Researcher: How does a small helical binder hold a surface that mixes exposed aromatic rings, acidic side chains and open stretches of backbone? That is the problem posed by this site on a ParB/Sulfiredoxin domain-containing protein from Vibrionaceae.

The target sequence is: MDFSQFGKKYGANSAALERMTTSQKLECLNLSNDIDKIKGYHFETVWLEEEFSEVEAKINLSELAGINKGDNYDTWLDSLETLKKQDHFTGFTSIQDFENILVNPNDIDELPRVILSNGKYYIDGNGRHRLTIAKCLGLDTKDVKVKLRKL

The starting binder, a 65-residue minibinder, is: SERARQRFQRMAEELIARIRAEGRVSEIARLKIQYLFKRAAEFAPRLSPRQRALMEELDDLLARN

Predicted structure:
């Protein structure tokens, strides 16, 4: 069987044709019954203009509070609803598989980038899909390798 | 890379098992199959006979839906 035909049939058109609904996102994450809980996950937007150095570091997700220079959302569920890239929801078989990708990104994946301010971390230009999903999953005890921007 | 192809193979195996256990191809399963075909096209020259067989099985499962 010639799989180039399947790639053309399914690969080129699928991402352009349809956004995932919030319900489909939650179903992929096994969170369909957790909407009320996730609505309680506070999200903060900041606007930091300072010059920062950048290092590789591990951060605990419990200290991840929101986003730098992004849209104002009340909760991490609001952030989840805005995510457009299907592959971040469909590219794993289980929550454990997602956790492994998050902790051990392959050589092709770019590390999430965050900025440190007042003892909290904020998403800074990369990694919004992965980090939003991780927060909605309640993975607050995981240490995640990131590009860390700080003064 | 070989690690990426092995992960792809594991995903295909687990999805087929889930579809067979459920007896149908759900909407979420269809989205995951789309992801797998995209990856299969990227790997195509380097797919093993087993990896090819898994994608053929997923295609058959879609056709029976």
């Amino acid at each position: 069987m010639d799989f180039s035909q399947f790639g053309k049939k399914y690969g080129a058109n699928s991402a352009a044709l349809e956004r995932m609904t919030t319900s489909q996102k939650l179903e992929c994450l096994n969170l369909s019954n957790d909407i009320d809980k996730i609505k309680g996950y506070h999200f903060e937007t900041v606007w930091l203009e300072e010059e920062f150095s950048e290092v590789e570091a591990k951060i605990n997700l419990s200290e991840l509070a929101g986003i730098n220079k992004g849209d104002n959302y009340d909760t991490w569920l609001d952030s989840l609803e805005t995510l457009k890239k299907q592959d971040h929801f469909t590219g794993f078989t289980s929550i454990q598989d997602f956790e492994n990708i998050l902790v051990n990104p392959n050589d092709i994946d770019e590390l999430p980038r965050v900025i440190l301010s007042n003892g909290k971390y904020y998403i800074d230009g990369n990694g919004r899909h992965r980090l939003t999903i991780a927060k909605c999953l309640g993975l607050d005890t995981k240490d995640v390798k990131v590009k860390l921007r700080k003064l | 890379s070989e690690r990426a192809r092995q992960r792809f193979q594991r995903m295909a195996e687990e999805l087929i098992a889930r579809i067979r256990a459920e007896g149908r191809v759900s909407e979420i399963a269809r989205l995951k199959i789309q992801y797998l075909f995209k990856r299969a096209a990227e790997f195509a020259p380097r797919l093993s006979p087993r990896q090819r067989a898994l994608m053929e099985e997923l295609d058959d499962l879609l056709a029976r839906n």

Modeller: All the structures and effects on binding discussed here come from prediction, with no laboratory measurement behind them. Each step is compared with the current lead, the best design up to that point.

Researcher: The first change is Lys32Arg, in the binder's second helix. The lysine rests against target Thr90 and hydrogen-bonds to the backbone of target Phe92. What happens?

Modeller: The change is computed to be favorable, and Arg32 enters the lead. It keeps the lysine's contacts, adds a hydrogen bond to the backbone of target Cys28 and lies against target Thr93. Its broad guanidinium group probably bridges separate stretches of backbone better than lysine's single amine can.

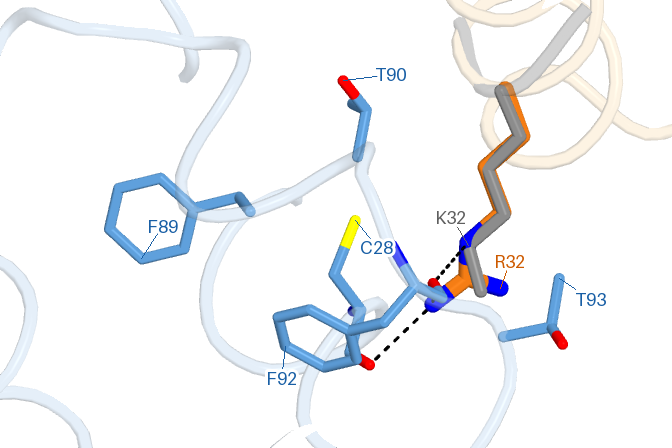
Lys32Arg beside target Cys28, Thr90, Phe92 and Thr93, with the old side chain gray, the new one orange and target residues blue. Here and below, any dashes link polar atoms that lie close in one sampled model; a bond that most other predictions lack is treated as absent in the text.

Researcher: What about Met11Val, in the first helix? The methionine lies across target Gly91, Phe92 and Thr93.

Modeller: That is computed to be strongly unfavorable, so Met11 stays. Valine only grazes those residues. Short and branched near its backbone, it presumably cannot reach the surface that a long, flexible methionine covers.

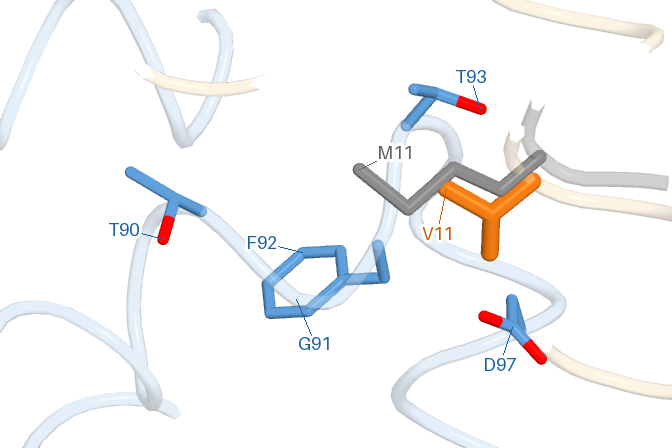
Met11Val with target Gly91, Phe92, Thr93 and Asp97.

Researcher: Next come Tyr35Trp and Glu56Arg together. Binder Tyr35 sits on target Asp87, Thr90 and Gly91, while Glu56, in the third helix, touches target Met1.

Modeller: The pair is computed to be unfavorable and is dropped. Both new residues touch the same partners as before, so the contacts offer no explanation, and neither change can be singled out.

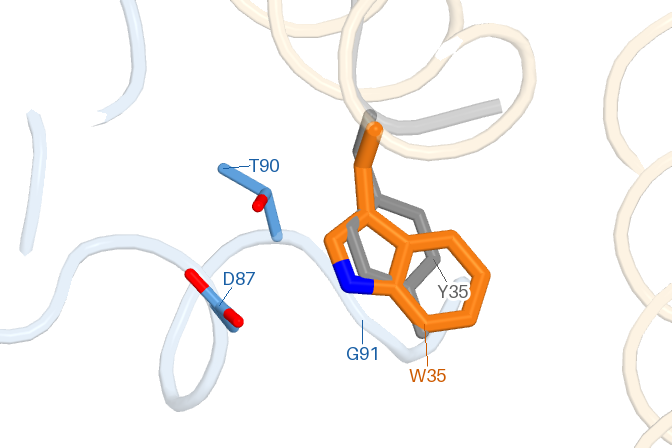
Tyr35Trp with target Asp87, Thr90 and Gly91.

Researcher: Binder Phe37, in the second helix, meets the rings of target Phe6 and Tyr10. How does Phe37Leu fare?

Modeller: Leucine is computed to be unfavorable, and the lead is unchanged. It still touches both rings, and binder Ala40 and Ala41 now join it on that patch. Farther off, binder Arg18 and Arg32 lose contacts with target Thr93. The binder may be settling differently, at the expense of its hold there.

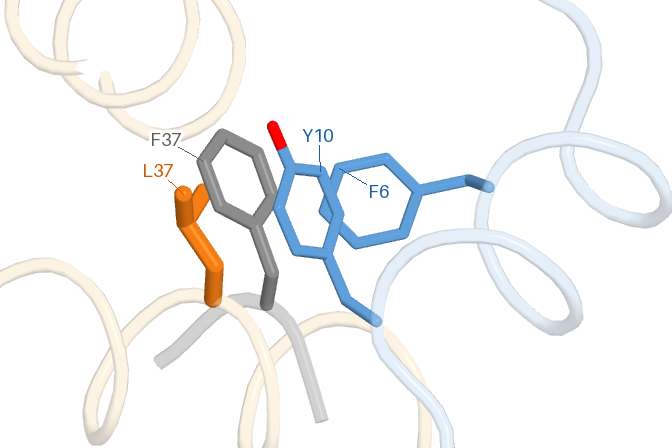
Phe37Leu with target Phe6 and Tyr10.

Researcher: And Phe37Ile, against the same rings?

Modeller: This one is computed to be about neutral and is not kept. Isoleucine also contacts target Phe6 and Tyr10, while binder Arg3 gains hydrogen bonds to target Asn106 and the backbone of Asn104. A ring seems not to be essential here, though the local contacts do not show why isoleucine and leucine differ.

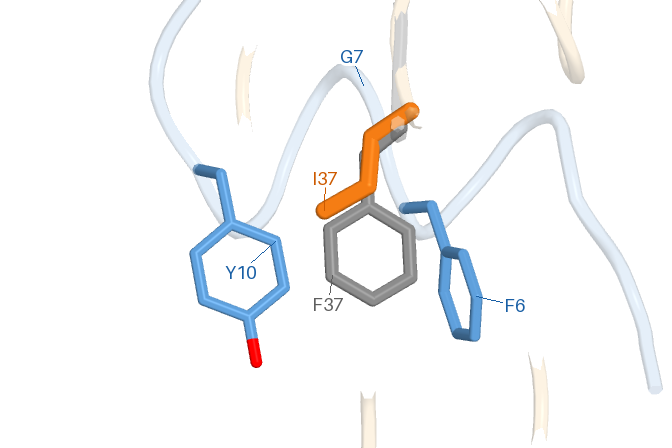
Phe37Ile with target Phe6, Gly7 and Tyr10.

Researcher: What does Phe37Tyr do at that spot?

Modeller: It is computed to be favorable, and Tyr37 joins Arg32 in the current lead. The ring stays against target Phe6 and Tyr10, and binder Arg3 gains a hydrogen bond to the backbone of target Asn104. Isoleucine brought that bond too, so it is unlikely to be the whole reason. A ring with a polar tip may suit a partly exposed patch, but no hydrogen bond from the hydroxyl to the target appears.

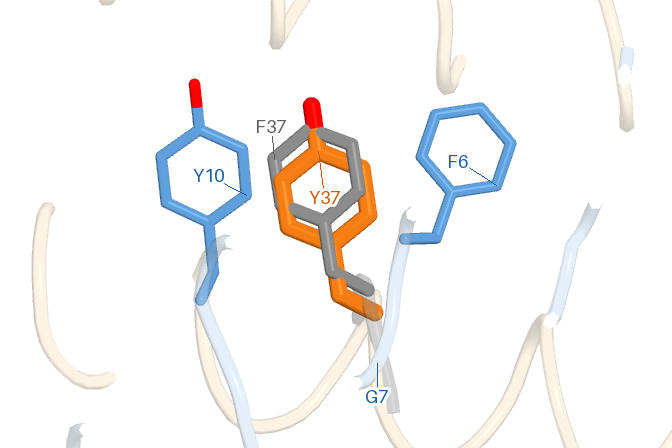
Phe37Tyr with target Phe6, Gly7 and Tyr10.

Researcher: Arg7Glu reverses a charge in the first helix. The arginine hydrogen-bonds to the backbone of target Gly91 and leans on target Ile101. What follows?

Modeller: The reversal is computed to make little difference, and Arg7 remains. Glutamate merely brushes target Ile101 and Asn106, while binder Arg3 comes to rest on Asn106. Either the arginine contributes little in this design or that new contact compensates.

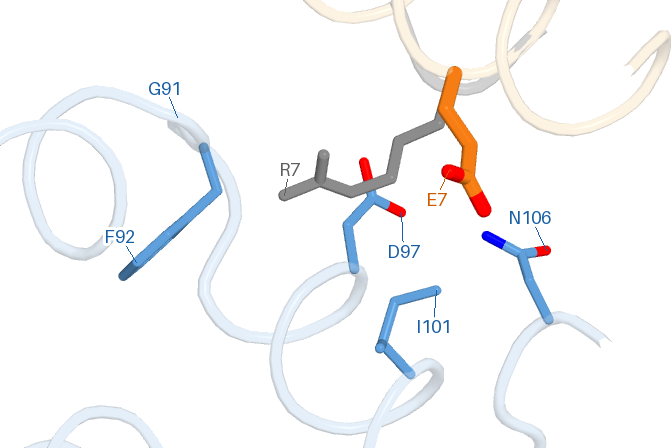
Arg7Glu with target Gly91, Asp97, Ile101 and Asn106.

Researcher: How about Ala53Ser, in the third helix, where the alanine has no lasting contact with the target?

Modeller: The effect is computed to be essentially neutral, so the lead keeps its alanine. Serine makes no stable contact either, as might be expected for a small change away from the interface.

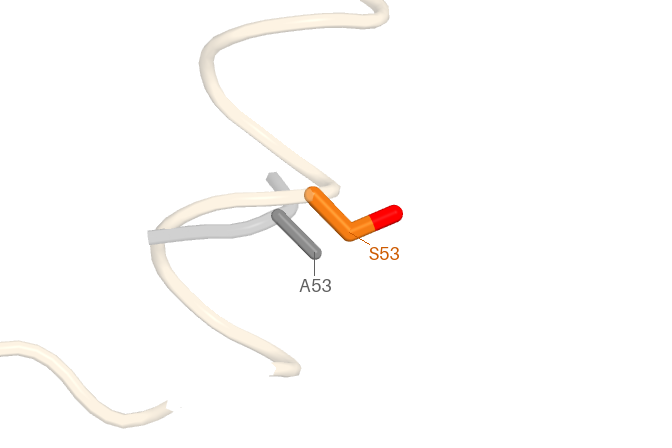
Ala53Ser, with no target residue near enough to be drawn.

Researcher: Now Tyr35Arg. What comes of replacing the ring that covers target Asp87, Thr90 and Gly91?

Modeller: It is computed to be very unfavorable, and Tyr35 is retained. Arginine touches the same residues and even forms a salt bridge with target Asp87. However, binder Tyr37 slides off target Phe6 toward Asn13 and Ser14. Tyrosine's flat ring may help seat this helix in a way that an extra charge pair cannot replace.

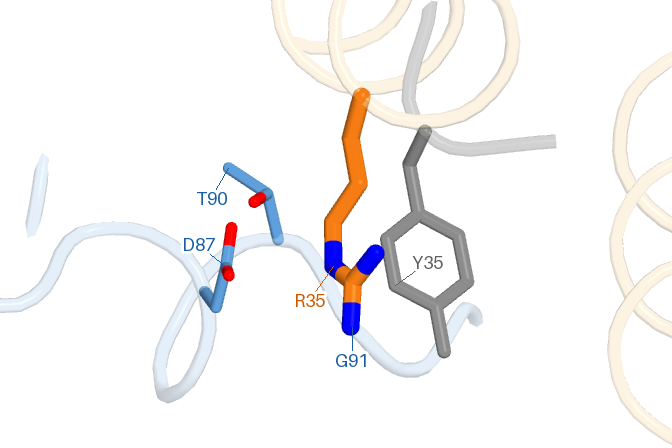
Tyr35Arg with target Asp87, Thr90 and Gly91.

Researcher: Binder Ala40, in the second helix, touches target Phe3. What about Ala40Val?

Modeller: That is computed to be roughly neutral and is not carried forward. Valine contacts target Phe6 instead, while binder Gln34 and Leu62 lose touch with target Tyr10. The added bulk seems to redistribute the packing without improving it.

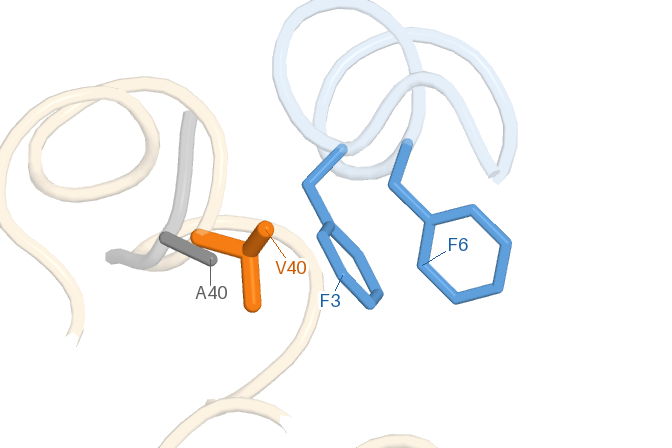
Ala40Val with target Phe3 and Phe6.

Researcher: The next step pairs Arg10Val with Met11Ile. Binder Arg10 forms a salt bridge with target Asp97, and Met11 spans target Gly91, Phe92 and Thr93.

Modeller: Together they are computed to be highly unfavorable, and neither is kept. Val10 has no lasting target contact, and Ile11 reaches Gly91 and Thr93 but misses Phe92. Either loss could matter. Both residues are also beta-branched, which tends to disfavor a helix.

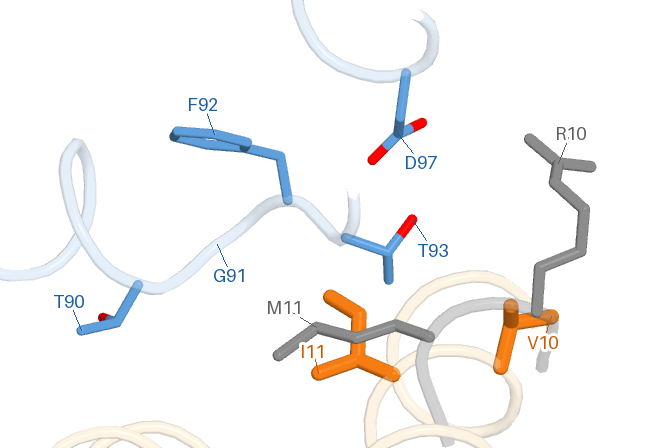
Arg10Val and Met11Ile with target Gly91, Phe92, Thr93 and Asp97.

Researcher: What about Arg10His with Ala41Leu? Arg10 again starts out paired with target Asp97, and binder Ala41 only skims target Phe3 and Gly7.

Modeller: This combination is computed to be favorable, and both enter the current lead. His10 hydrogen-bonds to target Asp97, and Leu41 settles on target Gly7, plausibly using the room that glycine leaves. Binder Arg7 trades its bond to target Gly91 for bonds to Asn106 and the backbone of Asn104. This step alone cannot divide the credit.

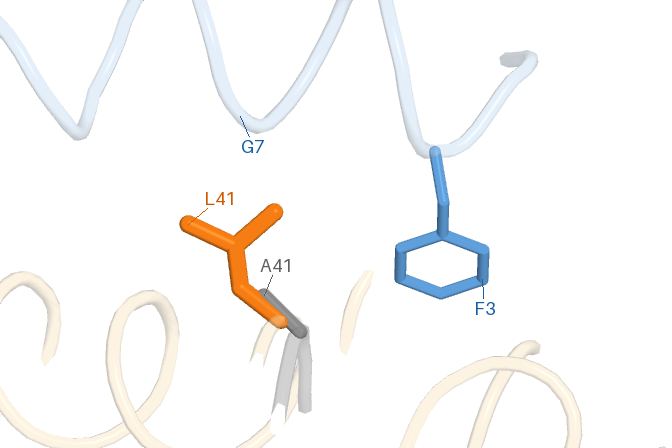
Ala41Leu with target Phe3 and Gly7.

Researcher: How does Met11Val fare in this lead, where the methionine still covers target Gly91, Phe92 and Thr93?

Modeller: Again it is computed to be strongly unfavorable, and Met11 stays. Valine touches Gly91 and Thr93 but not Phe92, and the binder shifts on the target. Binder Arg7 loses its bonds to target Asn104 and Asn106, and binder Glu14 its bond to target Thr93. Methionine's reach appears to help position the whole helix.

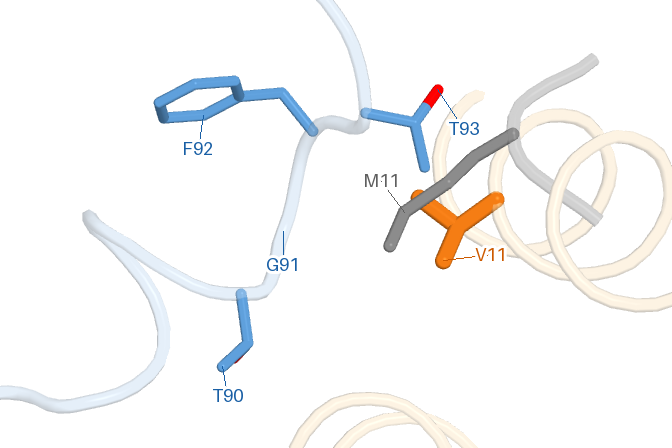
Met11Val with target Thr90, Gly91, Phe92 and Thr93.

Researcher: His10Arg restores the original residue while keeping Leu41. The histidine hydrogen-bonds to target Asp97. What is the result?

Modeller: The reversion is computed to be unfavorable, so His10 is retained. Arginine regains the salt bridge, but binder Arg7 returns to target Gly91 and gives up Asn104 and Asn106. This isolates a predicted benefit of histidine when Leu41 is present, perhaps because the compact ring lets Arg7 reach those asparagines.

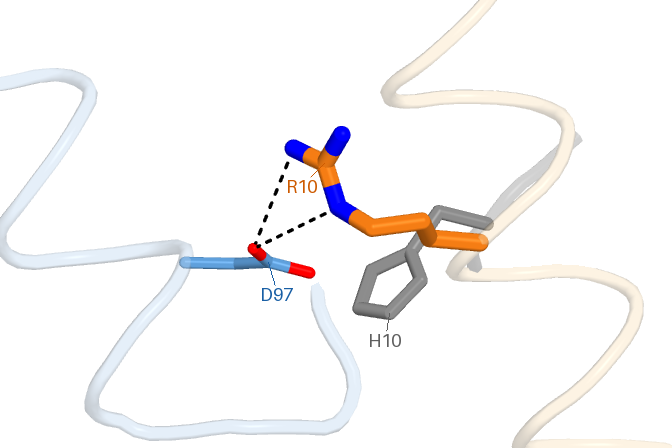
His10Arg with target Asp97.

Researcher: Consider Glu14Pro with Leu47Lys. Binder Glu14 hydrogen-bonds to target Thr93 but sits near the like charge of target Asp97. Leu47, in a binder loop, rests on target Phe3.

Modeller: The two are computed to be unfavorable by a wide margin and are discarded. Pro14 hardly reaches Thr93, and Lys47 makes no stable target contact. Proline may distort the first helix, and lysine is a poor replacement in a greasy contact, but their effects cannot be separated.

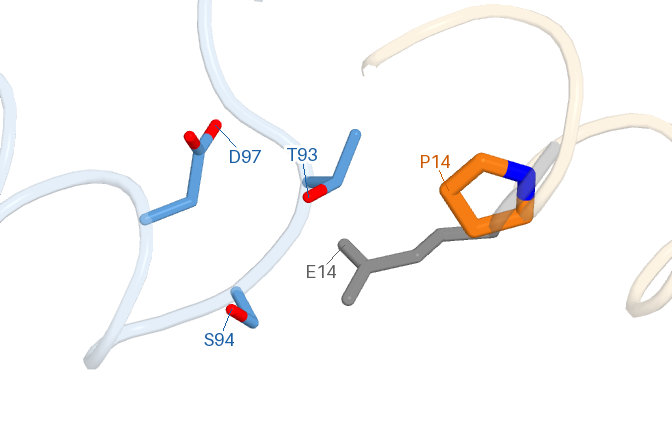
Glu14Pro with target Thr93, Ser94 and Asp97.

Researcher: And Met11Val with Met55Ile? Met11 lies over target Gly91, Phe92 and Thr93, and Met55, in the third helix, touches target Phe3.

Modeller: That pairing is computed to be very unfavorable, leaving the lead as it is. Val11 makes only glancing contact, and Ile55 moves to target Phe6. Since Met11Val alone carries a large predicted penalty, this says little about Ile55.

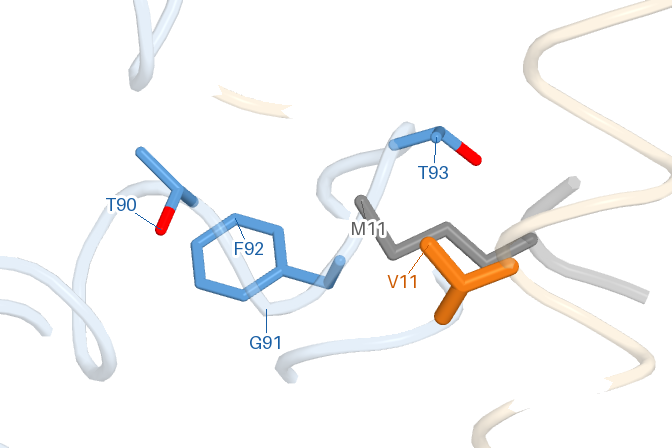
Met11Val with target Thr90, Gly91, Phe92 and Thr93.

Researcher: Which design is best overall?

Modeller: The one carrying Arg10His, Lys32Arg, Phe37Tyr and Ala41Leu. It is computed to be far more favorable than the start, with a confidently predicted interface.

Its sequence is: SERARQRFQHMAEELIARIRAEGRVSEIARLRIQYLYKRALEFAPRLSPRQRALMEELDDLLARN

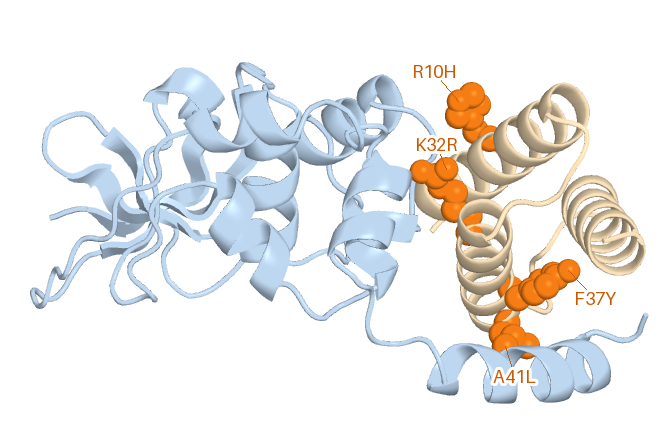
The final complex, with the target pale blue, the binder pale orange and side chains that differ from the start as orange spheres.

Researcher: So what does this target want from a binder?

Modeller: The predictions favor close coverage of the target stretch from Thr90 to Thr93. That means a long, flexible methionine at binder position 11, tyrosine at 35, and arginine at 32 to bond with exposed backbone. Nearby, they favor histidine over arginine at binder position 10, facing target Asp97.

On the target's aromatic patch of Phe3, Phe6 and Tyr10, they favor tyrosine at binder position 37. Binder Leu41, Leu47 and Met55 supply nonpolar packing around it, though none has its contribution isolated. Binder positions 7, 40 and 53 tolerate the changes tried.

The predictions argue against valine at binder position 11, leucine at 37 and arginine at 35, and general chemistry cautions against proline within the first helix. At both 10 and 35, the residue that forms a salt bridge is computed to be less favorable than a ring that does not, so fit appears to count for more here than an added charge pair.